The surface covered by this nanobody combined strands and loops, with hydrophobic side chains lying among polar and acidic ones. It belonged to a bacterial enzyme of the catechol 2,3-dioxygenase-like lactoylglutathione lyase family.

Target sequence: MPLDHIVTFLLTQNPDAATRFYRDMLGFTFVRDDGFALVFDLHGTPLRIGKVPSHTPAQNTVLGWEVSDMKAVVAELSAKGVAFERYPNMGQDEQGICTFPTGDKVAWFKDPDGNVLSLSQHAAV

Starting nanobody: EVQLVESGGGLVQAGGSLRLSCVASGIILSLFLTAWYRQPPGNERDWVATISRSGTKYADSVKGRFTVSRDNAKNTLYLQMNSLEPEDTATYYCWDMENIIWGQGTLVTVSS

The predicted pose of the binder on its target:
Amino acid sequence: MPLDHIVTFLLTQNPDAATRFYRDMLGFTFVRDDGFALVFDLHGTPLRIGKVPSHTPAQNTVLGWEVSDMKAVVAELSAKGVAFERYPNMGQDEQGICTFPTGDKVAWFKDPDGNVLSLSQHAAV
Amino acid sequence: EVQLVESGGGLVQAGGSLRLSCVASGIILSLFLTAWYRQPPGNERDWVATISRSGTKYADSVKGRFTVSRDNAKNTLYLQMNSLEPEDTATYYCWDMENIIWGQGTLVTVSS
């Protein structure tokens, strides 16, 4: 199958806020606004954030990153003003990190449009 | 609508077996991490079992008696519960990495 490269997609009703979030808070490269979408480079993977008049975010995770040092990444993002989501009965620590006995870790946050994002640190295979 | 729907609970005698199912709709169950939790009456939810990329893990209290598995074609997570004990009485919930909302759960009551 000649499906050569993946492209990721989100929606925004707040293009200026989304640009500040993904460029300035998350540190991704803003490539361009092409009239339909904000285009970012996520370390070699394109993200297209479609501009819409209104957006009701999904209640599930819609984009996530694997990280090698969950505590360090969560601390850095929190210092930049990211509020990590807390859910009842998830056993999350003070930073909002959920650690499973497998060694896997997960943390959740939202972008300005309420899109649910996640960080995961998988246990060694 | 994104939902996880648990089923298969019921009343069972100690030493018996049950198989719980969790059907996902509106999403595909996470290939990275999905889990079972339980909430005993009047208590907090406790972790029971996880199936993840690194394999399966179980709480010490259920190890050897419970088996977690999934059927990706049916978008379903399973919990096979054997040698049930009265302390296994709880409402059982499934969870996956993409789903942040709990369903109603399925009640398991183990009588002595």

All structures and binding effects described here were computed, not measured. Residues are numbered sequentially along each chain, and every replacement was made in the binder.

Round 1 tried I100->Q in CDR3, which was predicted to diminish binding. The isoleucine had rested against target Q59, Y87, W108 and V116. The variant could not be placed reliably, but a polar amide plausibly suited this largely hydrophobic patch less well.

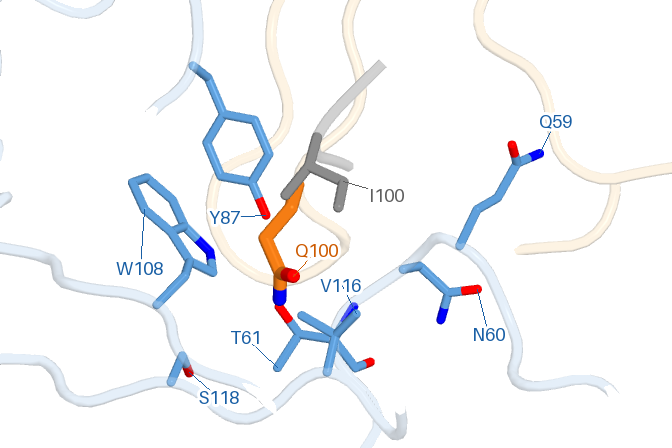
I100->Q overlaid on the earlier pose near target Y87, W108 and V116, with the old side chain gray, the new one orange and target residues blue. Here and below, any dashes link polar atoms that lie close in one sampled model; the text follows the consensus of the predictions, so the two can differ.

Round 2 paired F32->I in CDR1 with K57->R in CDR2, and predicted binding diminished. Binder F32 had touched target H122, and binder K57 target T102. Without a dependable pose, the contacts offered no explanation.

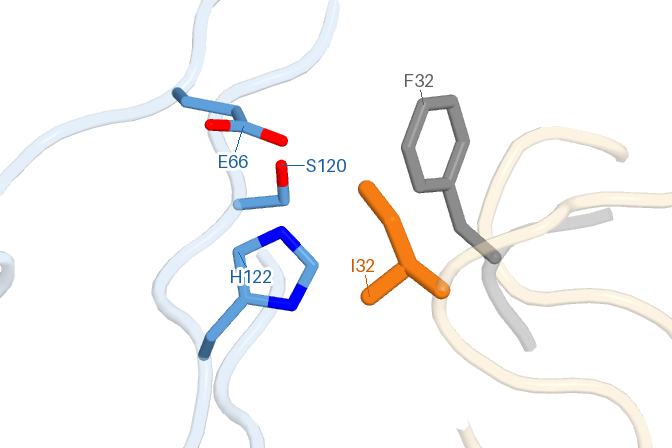
F32->I beside target E66, S120 and H122.

In round 3, L33->Q in CDR1 was expected to diminish binding. The leucine had lain against target F100 and D104. Glutamine may have fitted there poorly, though its placement was uncertain. The starting design remained the running best.

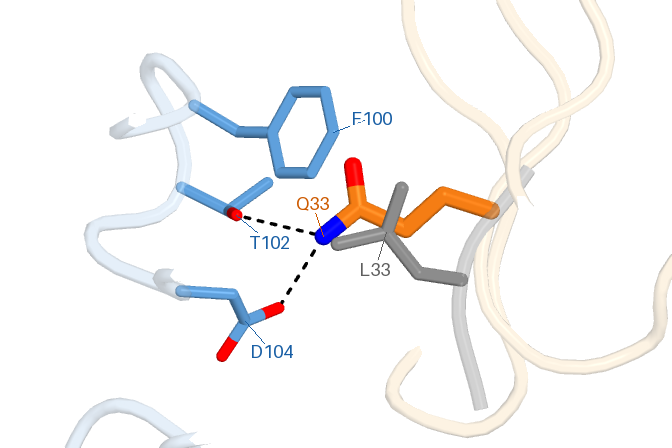
L33->Q near target F100, T102 and D104.

Round 4 tried T50->G in CDR2, which was predicted to boost binding. Threonine had touched target T102, whereas glycine made no lasting contact. Binder W47 and S52 now packed against that residue, suggesting that removing a side chain let its neighbors settle closer. Although some packing elsewhere was lost, this became the running best.

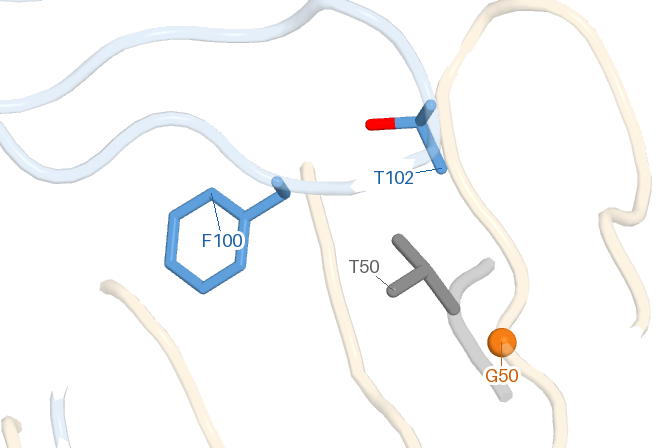
T50->G beside target F100 and T102.

Round 5 combined S54->N in CDR2 with W95->R in CDR3, greatly boosting predicted binding. Serine had only grazed target T102, while asparagine hydrogen-bonded to the backbone of target A124. Arginine, whose long stem can pack like a hydrophobic group, kept tryptophan's contacts with target M90 and F100 but not W108. The new hydrogen bond may have helped, though neither replacement was tested alone. Both were carried forward, despite the loss of binder R53's salt bridge to target E66.

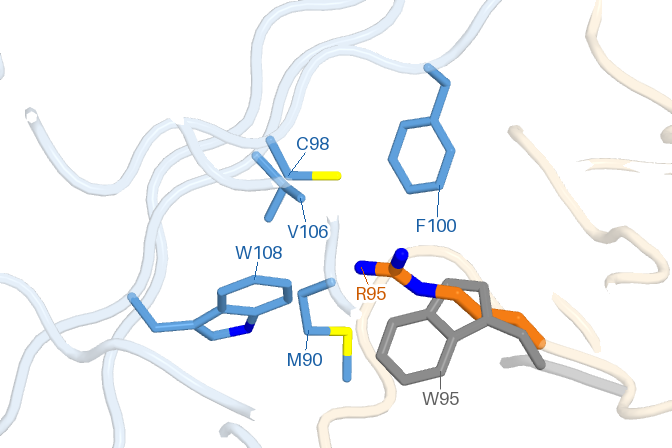
W95->R among target M90, F100 and W108.

Round 6 brought S52->T in CDR2 and R95->S, together predicted to diminish binding sharply. Threonine preserved the contact with target T102, but serine at 95 no longer held target M90 and F100, and the pose shifted. Serine was probably too short for that patch, although the other replacement may have contributed.

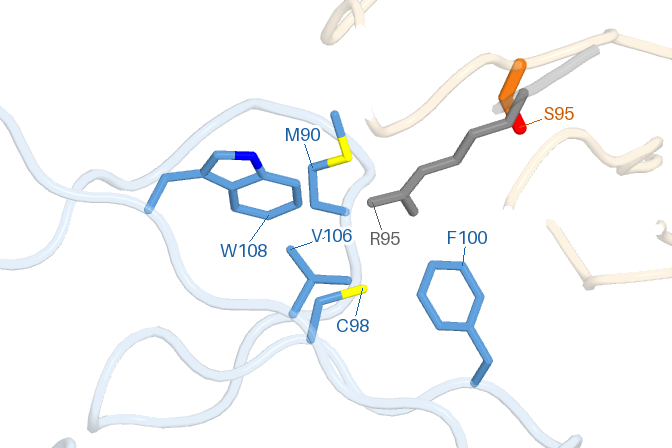
R95->S near target M90, F100 and W108.

With L33->V and R95->Y in round 7, modelled binding was greatly diminished. The smaller valine kept target F100 and D104 but lost T102, while tyrosine met target M90 and F100 as arginine had. Binder M97 also lost target D104 and H122. These modest changes did not clearly account for so large a drop.

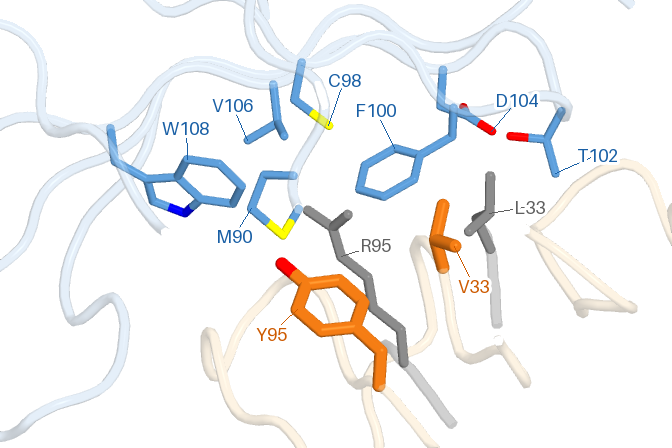
R95->Y and L33->V with target M90, F100, T102 and D104.

Round 8 introduced R53->Y in CDR2 and I100->W, and was predicted to diminish binding severely. Arginine had only skimmed target H122 and V125, whereas isoleucine had nestled against target Y87, W108 and their neighbors. No trustworthy pose emerged, so crowding by the bulky tryptophan was only a possibility.

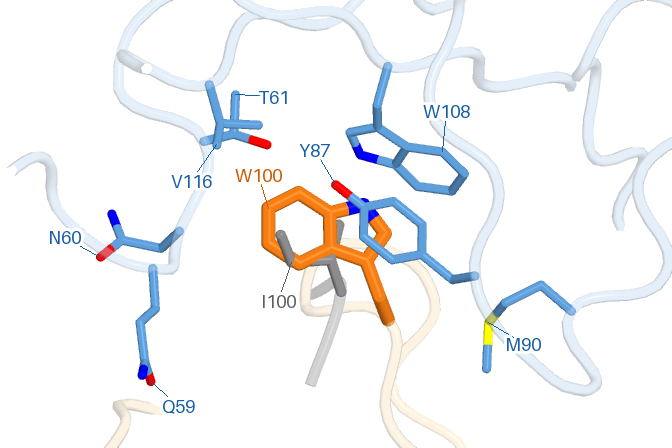
I100->W among target Q59, Y87, W108 and V116.

In round 9, F32->Y and N54->S strongly diminished computed binding. Tyrosine did not maintain phenylalanine's contact with target H122, and serine gave up the hydrogen bond to the target A124 backbone. This fitted the idea that asparagine's longer reach mattered, without isolating it.

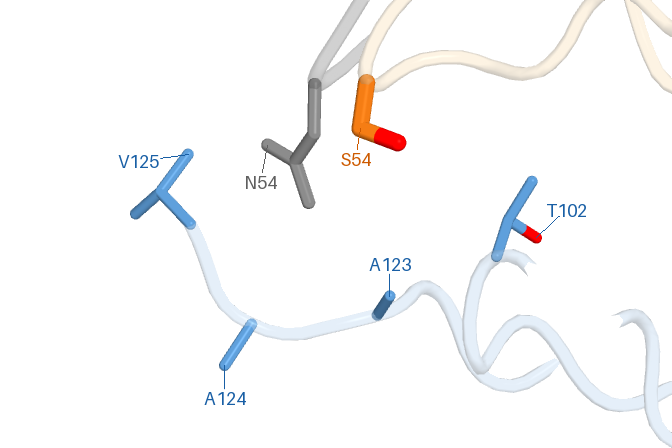
N54->S near target T102, A123, A124 and V125.

Round 10 tested L33->I alone, which was predicted to diminish binding greatly. Isoleucine kept target F100 and T102, but both it and binder M97 lost contact with target D104. Since leucine and isoleucine are similar in size and hydrophobicity, shape was the likely cause.

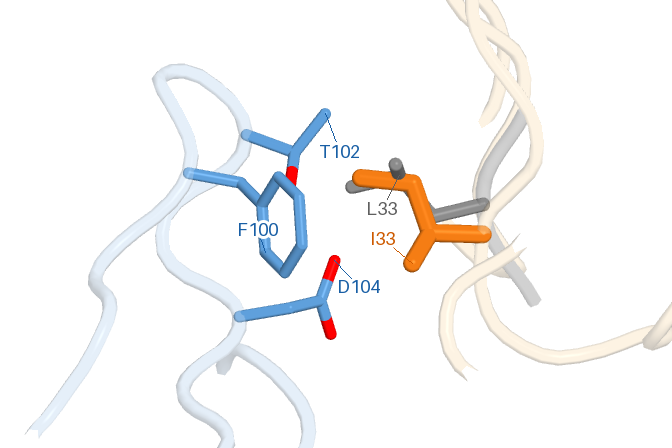
L33->I beside target F100, T102 and D104.

The replacement in round 11, R53->S, steeply diminished predicted binding. Arginine's light touch on target H122 and V125 did not explain this, and the variant's pose was unresolved. Its salt bridge to target E66 in other designs hinted that the positive charge was useful.

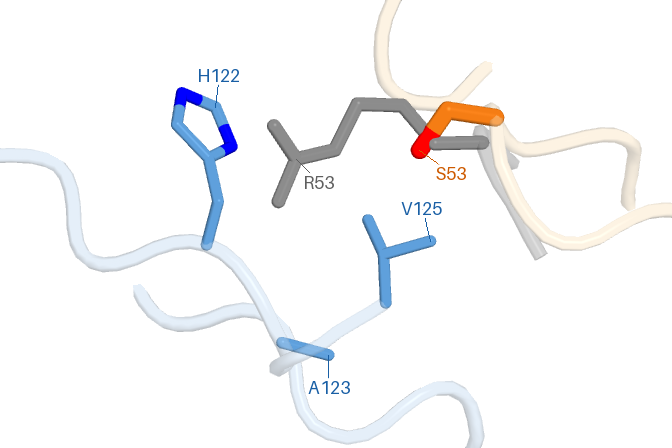
R53->S overlaid on the earlier pose near target H122, A123 and V125.

Round 12 joined S52->Q with N99->I in CDR3, a pair expected to diminish binding considerably. Serine had sat against target T102, and asparagine had just brushed target M90 and W108. Extra bulk might have been hard to accommodate, but there was no reliable structure to show it.

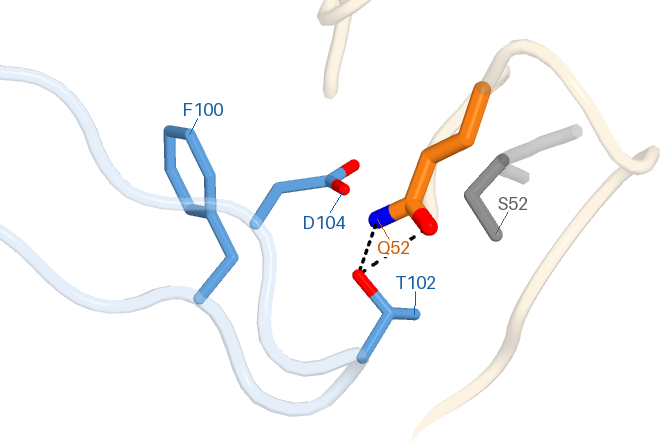
S52->Q near target F100, T102 and D104.

For M97->T in CDR3, round 13 predicted greatly diminished binding. The flexible methionine had stretched across target F100, D104 and H122. A short, branched threonine probably could not span them, although its position remained uncertain.

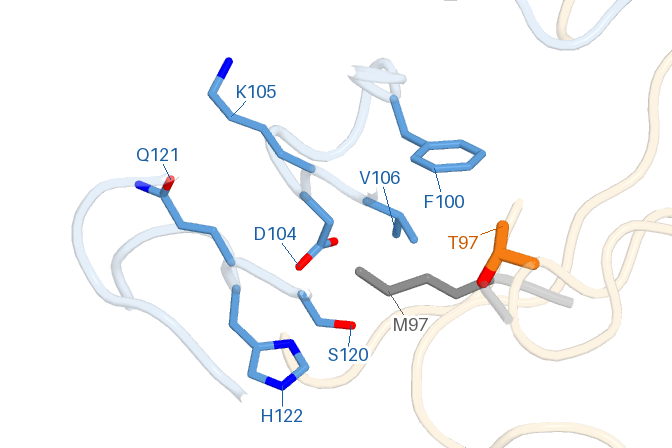
M97->T among target F100, D104, V106 and H122.

Round 14 combined L33->I with E98->D in CDR3, and modelled binding diminished sharply. Leucine had contacted target F100, T102 and D104, and glutamate had hydrogen-bonded to target S118 and S120. The variant had no convincing pose. Aspartate may have fallen short of those serines, but L33->I had already been very costly alone.

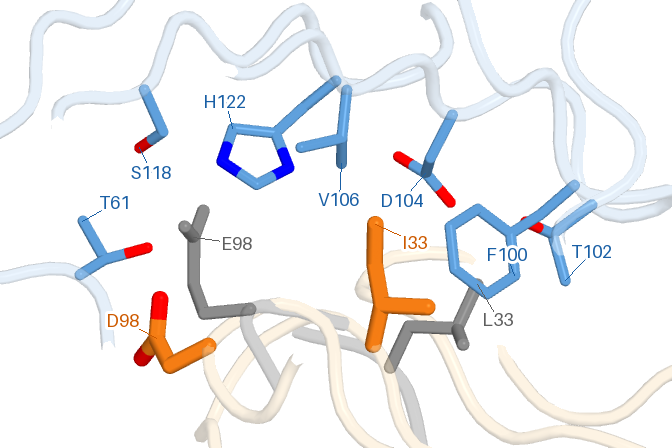
L33->I and E98->D with target T61, F100, D104 and S118.

In round 15, L33->T and K57->Y were predicted to diminish binding. Threonine exchanged leucine's packing for a hydrogen bond to target D104. Tyrosine retained lysine's contact with target T102 but lost P101, and binder F32 parted from target H122. The round 5 design stayed the running best.

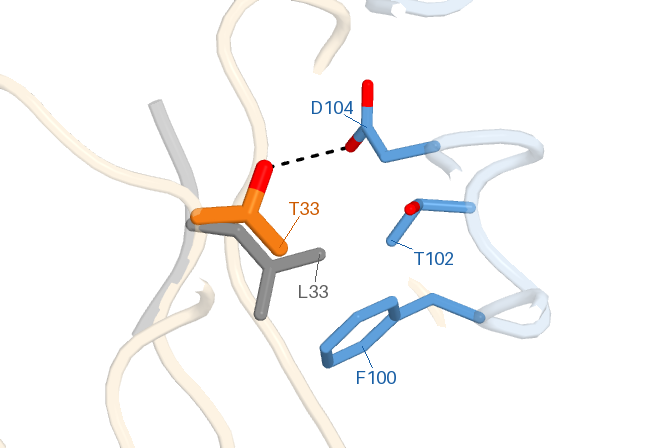
L33->T beside target F100, T102 and D104.

Round 16 paired L33->T with N99->A, which boosted predicted binding. Threonine's hydroxyl again bonded to target D104, while alanine, like asparagine, only brushed target M90 and W108. Binder R53 regained its salt bridge to target E66 and hydrogen-bonded to target H122, and binder R95 bonded to the target M90 backbone, although binder F32 again lost its contact. Both replacements were kept. The contrast with round 15 suggested that the accompanying replacement mattered, leaving threonine's own contribution unknown.

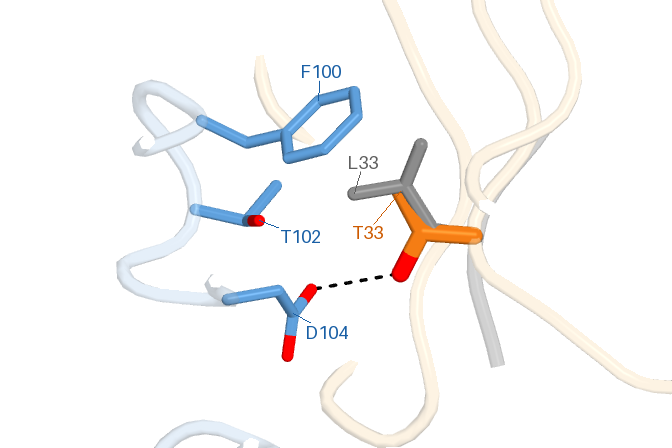
L33->T with target F100, T102 and D104.

The best design overall carried L33->T, T50->G, S54->N, W95->R and N99->A. Together they were predicted to boost binding greatly over the start, with moderate confidence in the modelled interface.

Final nanobody: EVQLVESGGGLVQAGGSLRLSCVASGIILSLFTTAWYRQPPGNERDWVAGISRNGTKYADSVKGRFTVSRDNAKNTLYLQMNSLEPEDTATYYCRDMEAIIWGQGTLVTVSS

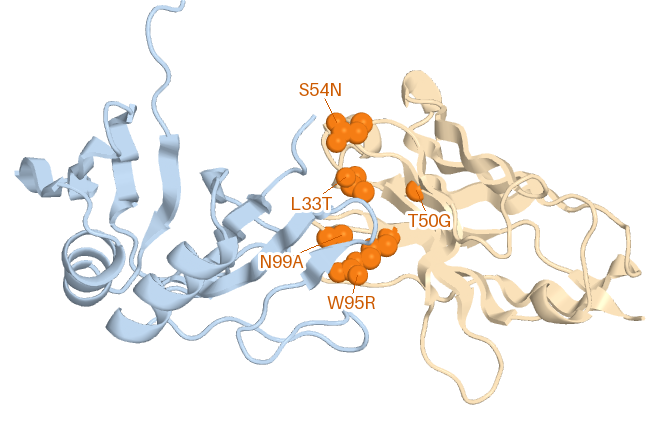
The final complex, with the target pale blue, the binder pale orange and side chains that differ from the start as orange spheres.

Against this target's hydrophobic residues, the predictions favored well-fitted aliphatic packing from CDR3: binder I100 on target Y87 and W108, the long binder M97 across target F100 and V106, and binder R95 on target M90 and F100. The binder's framework tryptophans extended that cover, W47 over target F100 to T102 and W102 over target N89 and M90.

Around this packing, they favored polar groups within reach of a partner: binder T33 for target D104 (when combined with binder A99), binder R53 for target E66 and H122, binder N54 for the target A124 backbone, and binder E98 for target T61 and S118. Near target T102, they preferred the binder's small G50 and S52, along with K57.

The clearest things to avoid in the binder were glutamine at 33 or 100, isoleucine at 33, serine at 53 and threonine at 97, each of which diminished predicted binding alone. Shortening 54, 95 or 98, enlarging 52, and placing aromatic rings at 53, 57, 95 or 100 also looked unfavorable, but only on the evidence of paired replacements.